# Mutating a minibinder against a DUF721 domain-containing protein

Our target is a DUF721 domain-containing protein from Porphyromonas.

Here is its sequence: MVLLLILRTMRHYKTEKIGSLLQKKRYELDVLKLVKQYKELSTAWANIPDPTLQKIKVNHQITQDNTLQIVCPSSVALTYVRQRRDIIESSLRGFMSAHLIKSLEIIIK

And here is our starting minibinder: SSEEKREEKERIMERLLRIMETLIEMIDELREELEKVKKKGGKESKEEVEFLMRMIRVLMQSLAKMMIKLEDVAKQQ

Predicted starting complex, target first:
């Protein structure tokens, strides 16, 4: 039901099928929780006061052990992001506390 | 043109919806396999359960990210 609200702005698309499948499989609440979580993370990340950091296309992943992983696209990016660990942790503290995330890892894939 | 932009946006959104449907099918298949493995029991099934749960978690996170992308594309002019 809540997922359908998000997708209703897409009048031209077959959004009812996806919403129905999620409800039928009981995924709806879990998926919406993750959507909210990643939207909040995206907002917190965007507020980090470092213009170069904002240009780096990192991928965020939250592990089963509640670790936030910042996955960097290159070794140069990895070095740059790691040098900013303190400001990243400071900027993300509210998000991490709210979502019970215990640690931050900065890695390359 | 304005019509070309709208048509491209619709194609992108349809592709995202197809990806999301595939993710849902994959999650469903893994959940079915998880239930079968849980019924076996034993130490070997414990490792298999943990692996399947991790895979499901990754796919669920991918699905959520696709939904966010879909919303972003839908809002573009």
């Amino acid at each position: 039901m809540v997922l359908l609200l998000i997708l209703r702005t897409m009048r031209h698309y077959k959004t009812e099928k996806i919403g129905s499948l999620l409800q039928k499989k009981r995924y709806e609440l879990d998926v919406l929780k993750l959507v909210k979580q990643y939207k909040e993370l995206s907002t917190a990340w965007a507020n980090i006061p470092d213009p170069t950091l904002q240009k780096i296309k990192v991928n965020h992943q939250i592990t089963q052990d509640n670790t936030l992983q910042i996955v960097c696209p290159s070794s140069v990016a990895l070095t740059y992001v790691r040098q900013r660990r303190d400001i990243i942790e400071s900027s993300l503290r509210g998000f991490m506390s709210a979502h019970l995330i215990k640690s931050l890892e900065i890695i390359i894939k | 043109s304005s019509e070309e932009k709208r048509e491209e946006k619709e194609r992108i959104m349809e592709r995202l919806l197809r990806i999301m449907e595939t993710l849902i099918e994959m999650i469903d298949e893994l959940r079915e396999e998880l239930e079968k493995v849980k019924k076996k029991g034993g130490k070997e099934s414990k490792e298999e359960v943990e692996f399947l749960m991790r895979m499901i978690r990754v796919l669920m996170q991918s699905l959520a990210k696709m939904m966010i992308k879909l919303e972003d594309v839908a809002k573009q002019q």

Every structure and every change in binding we discuss is a computed prediction, unconfirmed by measurement.

## Trial 1: L70H

We begin on the binder's second helix, where Leu70, resting against target Met10, becomes histidine. The variant ranks higher and becomes the parent, the design we build on and compare against. His70 only grazes target Thr15, packing against target Leu3 and Ile6 disappears, and binder Arg31 approaches the like-charged target Arg26. These contacts don't explain the gain.

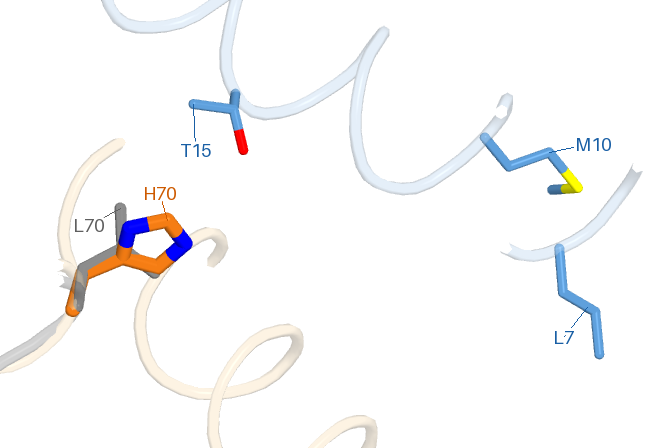
L70H, with the old side chain gray, the new one orange, and target Leu7, Met10 and Thr15 blue. These views use one predicted model apiece and draw its polar contacts as dashes; the text follows the consensus of the predictions, so the two can differ.

## Trial 2: R57H

On the same helix, Arg57 hydrogen-bonds to the target backbone at Ile62 and Thr63 and leans on target Gln64. Histidine here is superior by the score, so we keep it. His57 retains the Ile62 bond and Gln64 contact; perhaps a compact polar ring fits this strand more easily than a long, flexible arginine.

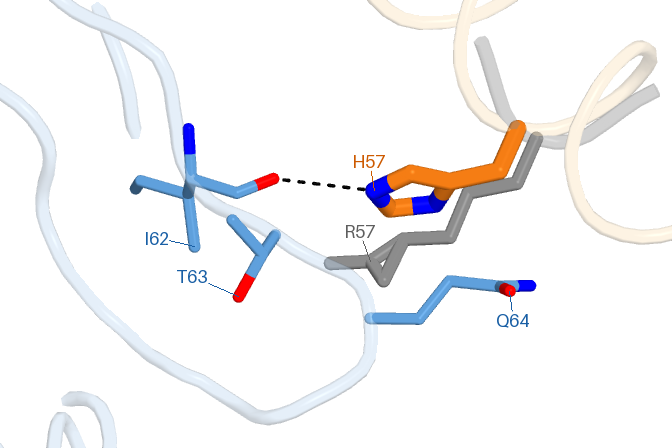
R57H beside target Ile62, Thr63 and Gln64.

## Trial 3: L17E and V58N

Now two mutations arrive together. First-helix Leu17, touching target Thr15 and Ile18, becomes glutamate, while second-helix Val58, without a steady target partner, becomes asparagine. The pair ranks higher, and both join the parent. Glu17 forms a salt bridge with target Arg11, Asn58 stays unengaged, and binder Ile24 loses its packing against target Leu21. The charge pairing may help, but we cannot credit either mutation alone.

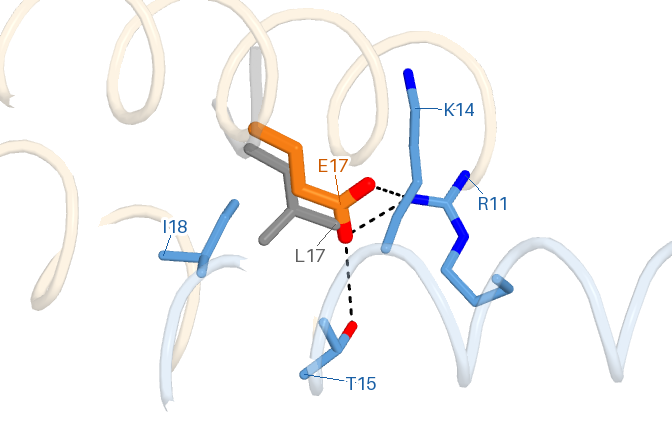
L17E among target Arg11, Lys14, Thr15 and Ile18.

## Trial 4: E14L

Glu14, on the first helix, just brushes target Arg11. With leucine there, the ranking is essentially unchanged, and the parent stays. Leu14 finds no lasting contact, so its hydrophobic surface probably goes unused.

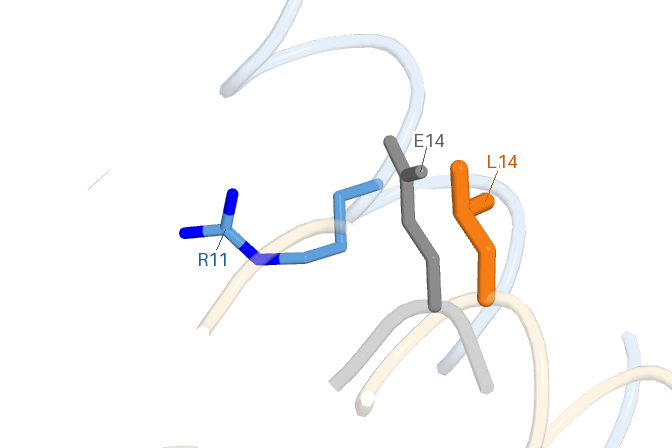
E14L near target Arg11.

## Trial 5: M53R

Second-helix Met53 hydrogen-bonds through its backbone to target Gln64. Arginine comes out about level and is not adopted. Binder Ile24 regains its packing against target Leu21, and the backbone bond survives, presumably because it needs no particular side chain.

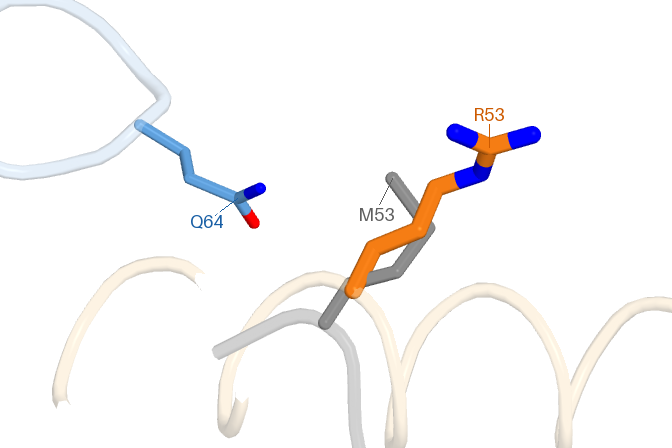
M53R beside target Gln64.

## Trial 6: E10L

Early in the first helix, Glu10 barely reaches target Arg11. Swapping in leucine makes no real difference, so we retain the parent. Leu10 has no steady partner, suggesting a peripheral position.

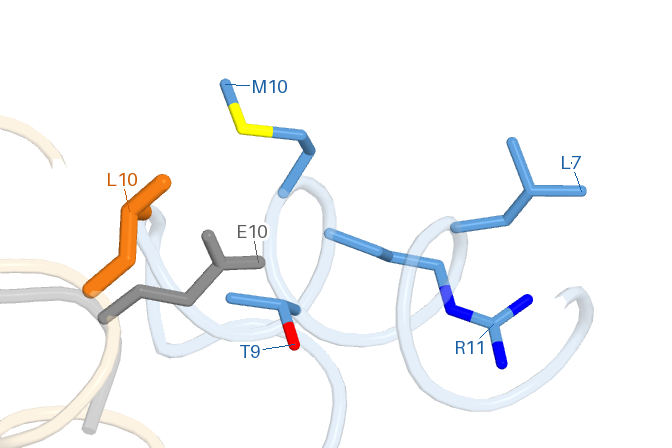
E10L with target Leu7, Thr9, Met10 and Arg11.

## Trial 7: E10I and H57F

That same Glu10 becomes isoleucine, while binder His57, bonded to target Ile62's backbone, becomes phenylalanine. The result is roughly a tie, and neither is kept. Ile10 makes no steady contact. Phe57 still lies against target Thr63 and Gln64 but loses the hydrogen bond; bonds from binder Gln61 to target Ile62 and binder Lys65 to target Asn59 also go. Ring packing may suffice at 57, though the paired mutation leaves that uncertain.

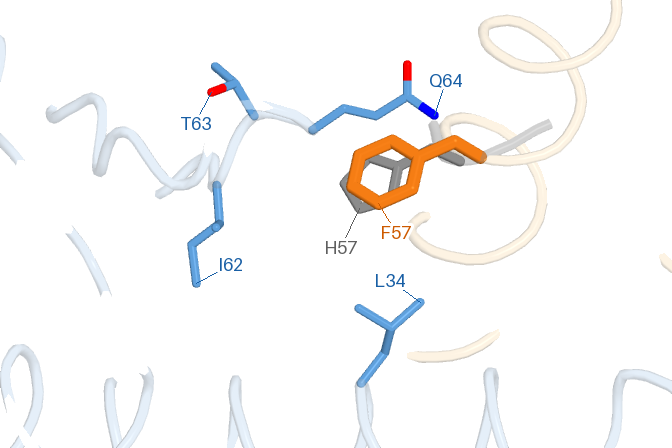
H57F with target Leu34, Ile62, Thr63 and Gln64.

## Trial 8: Q61L

Midway along the second helix, binder Gln61 touches target Leu34 and Tyr38, hydrogen-bonding to that tyrosine and to target Ile62's backbone. Leucine ranks far lower. It keeps only the Tyr38 packing, and a likely problem is a nonpolar side chain facing groups that need hydrogen-bond partners.

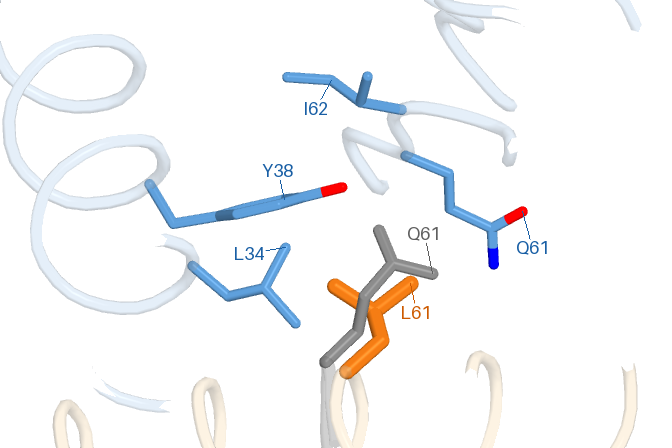
Binder Q61L with target Leu34, Tyr38, Gln61 and Ile62.

## Trial 9: K65V

One turn along, Lys65 lies against target Tyr38 and hydrogen-bonds to target Asn59 and the backbone of target His60. What about valine? It is inferior by the score. Val65 still touches Tyr38, but the bonds vanish, suggesting that lysine's reach and polar tip matter.

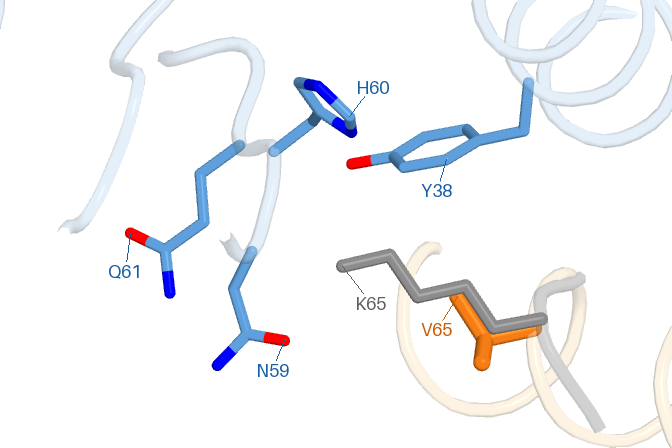
K65V with target Tyr38, Asn59, His60 and Gln61.

## Trial 10: E17P

Back on the first helix, proline replaces Glu17, the salt-bridge partner of target Arg11. This ranks lower than the parent. Pro17 merely skims target Ile18, although binder Ile24 gains a backbone hydrogen bond to target Tyr27. Both the lost charge pair and proline's tendency to disrupt helices could contribute.

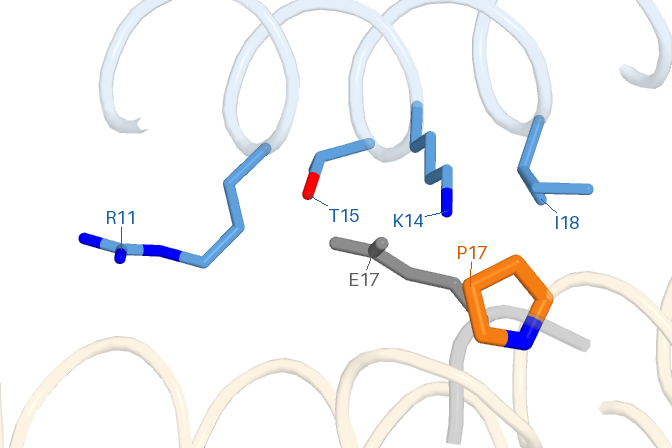
E17P among target Arg11, Lys14, Thr15 and Ile18.

## Trial 11: L63F

Second-helix Leu63 sits against target Val31. Enlarge it to phenylalanine, and the design is far inferior by the score. The ring reaches target Leu22 as well as Val31, and binder Ile24 gains target Leu21 and Leu22, while binder Met67 loses Leu22. The extra bulk may crowd an already fitted hydrophobic patch.

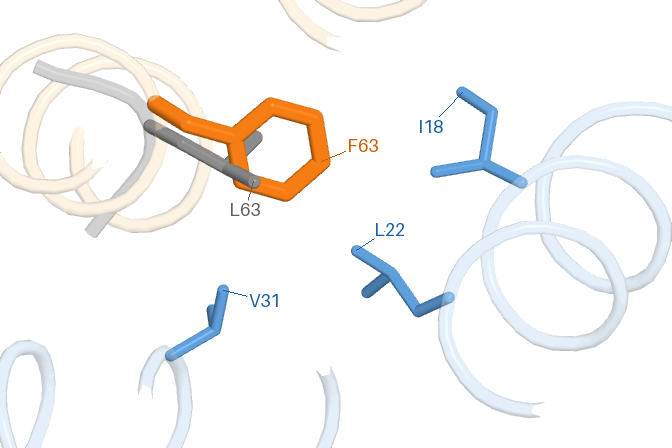
L63F with target Ile18, Leu22 and Val31.

## Trial 12: I27G

Ile27, on the first helix, rests on target Tyr27. The glycine variant ranks much lower. Gly27 hardly meets the ring, the binder shifts, and binder Asp28 loses its links to target Lys25 and Tyr27. Isoleucine probably supports this whole patch, and glycine may also loosen the helix.

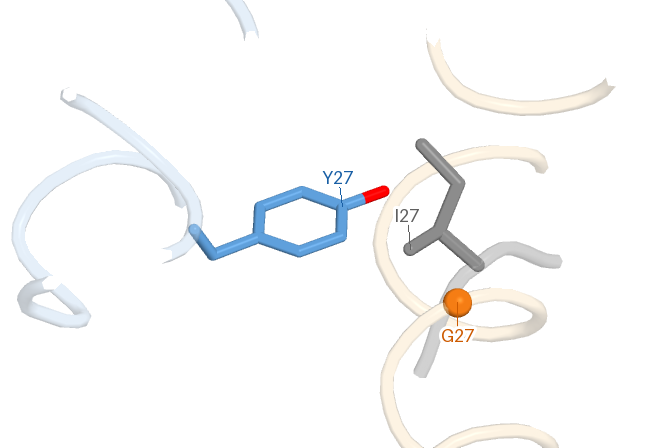
I27G beside target Tyr27.

## Trial 13: R54K

Second-helix Arg54 makes glancing contact with target Gln64. Lysine ranks about the same, leaving the parent in place. It keeps both the charge and the faint contact, which may be why little changes.

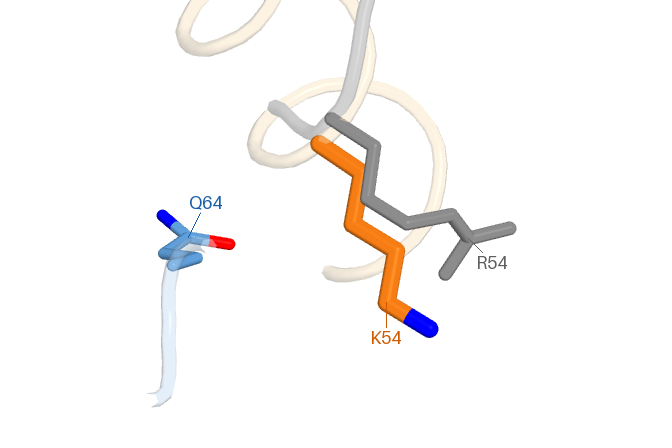
R54K near target Gln64.

## Trial 14: D28E

First-helix Asp28 lies against target Lys25, forms a salt bridge with it, and hydrogen-bonds to target Tyr27. Glutamate, one carbon longer, proves inferior by the score. The binder repositions, leaving Glu28 with only Tyr27 packing. Binder Met20 and Glu21 lose target Ile18, and binder Met67 loses target Leu22. Length seems to matter even when charge is preserved.

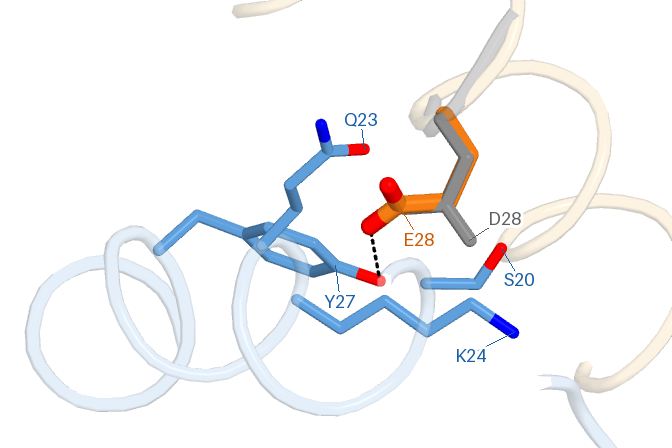
D28E, with the old binder laid onto the new pose, near target Ser20, Gln23, Lys24 and Tyr27.

## Trial 15: I24T and I68D

First-helix Ile24, lightly touching target Ile18, Leu21, Lys25 and Tyr27, becomes threonine. Second-helix Ile68, nestled against target Val35, Tyr38 and Lys39, becomes aspartate. Together they rank far lower, and no reliable bound arrangement emerges. Burying a charge at 68 could be costly, but we cannot separate the two effects.

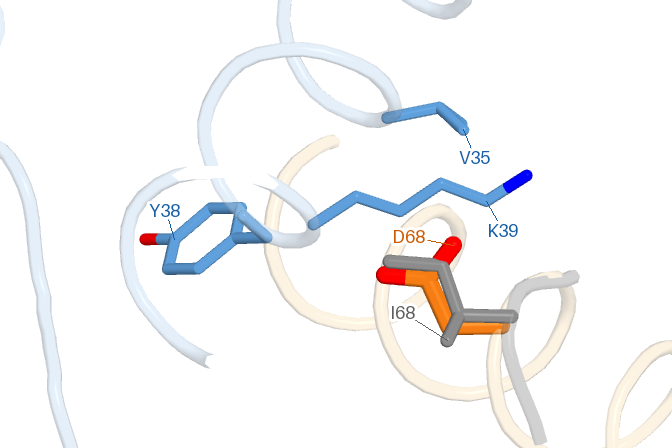
I68D, with the variant laid onto the parent's pose, near target Val35, Tyr38 and Lys39.

## Trial 16: I24Q

Now binder Ile24, with those same light contacts, changes alone to glutamine. By the score, this is greatly inferior. The binder moves, Gln24 just grazes target Leu5, and packing against target Ile18 and Lys25 is lost elsewhere. Both polar replacements are consistent with a need for hydrophobic character here.

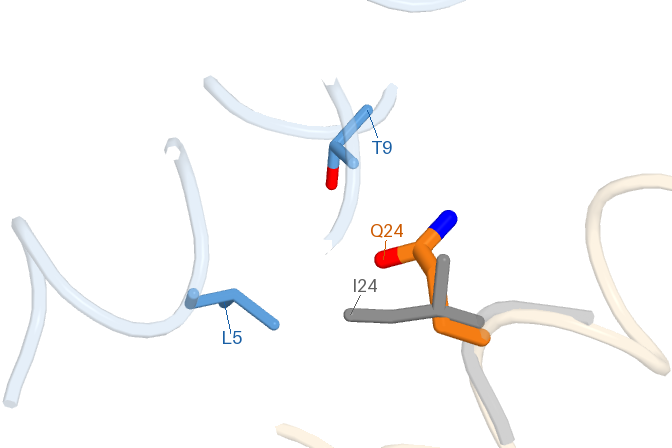
I24Q, with the old binder laid onto the new pose, near target Leu5 and Thr9.

## Trial 17: Q61S

We return to binder Gln61, which touches target Leu34 and bonds to target Tyr38 and Ile62, and try serine. It ranks higher and is kept. Ser61 retains only Tyr38 packing, but binder His57 now reaches Leu34 and bonds to target Gln64's backbone. So glutamine's own bonds are dispensable. Unlike leucine, small, polar serine may suit the polar surroundings while making room for His57.

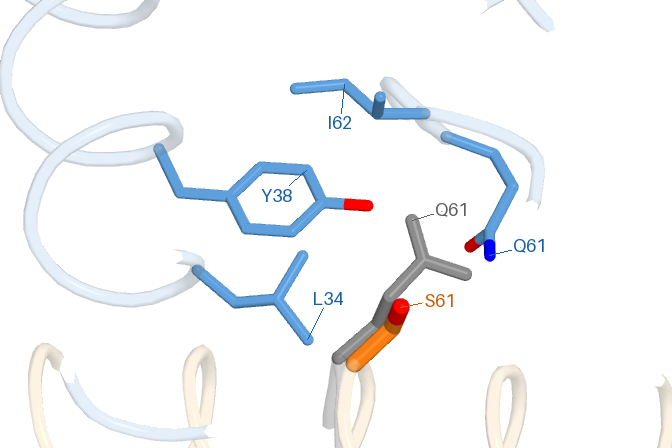
Binder Q61S with target Leu34, Tyr38, Gln61 and Ile62.

## The resulting design

Our best design carries L17E, R57H, V58N, Q61S and L70H. It ranks far higher than the start, with a confidently predicted interface.

Here is its sequence: SSEEKREEKERIMERLERIMETLIEMIDELREELEKVKKKGGKESKEEVEFLMRMIHNLMSSLAKMMIKHEDVAKQQ

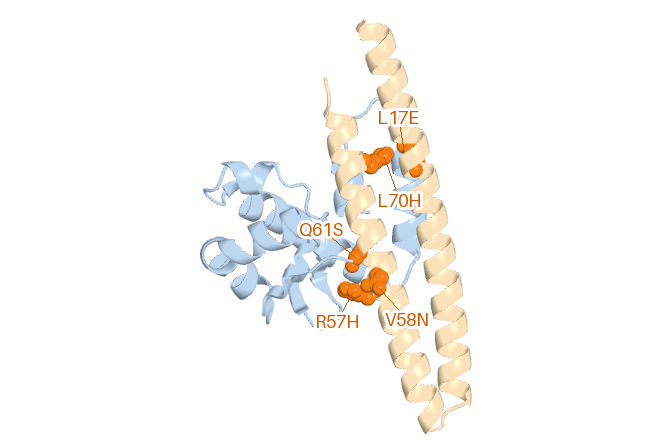
The final complex, with the target pale blue, the binder pale orange and mutated side chains as orange spheres.

So what does this target want? The predictions favor a hydrophobic center, with binder Met20, Ile27, Met60, Leu63, Ala64, Met67 and Ile68 covering target Ile18, Leu22, Tyr27, Val31, Leu34, Val35 and Tyr38, though several of these positions go untested. They also favor isoleucine at binder position 24, despite its light contacts.

Around that center, they favor polar side chains of suitable length: binder Asp28 for target Lys25 and Tyr27, binder His57 and Lys65 for the target strand, and a small serine between them at 61. Binder Glu17 and Glu71 pair with target Arg11 and Lys39, respectively, and histidine is preferred to leucine at binder position 70 for unclear reasons.

Binder positions 10, 14, 53 and 54 appear tolerant. For predicted binding, avoid proline at 17, glutamine at 24, glycine at 27, a longer acid at 28, leucine at 61, a bulky ring at 63, valine at 65, and polar replacements at 24 and 68 together.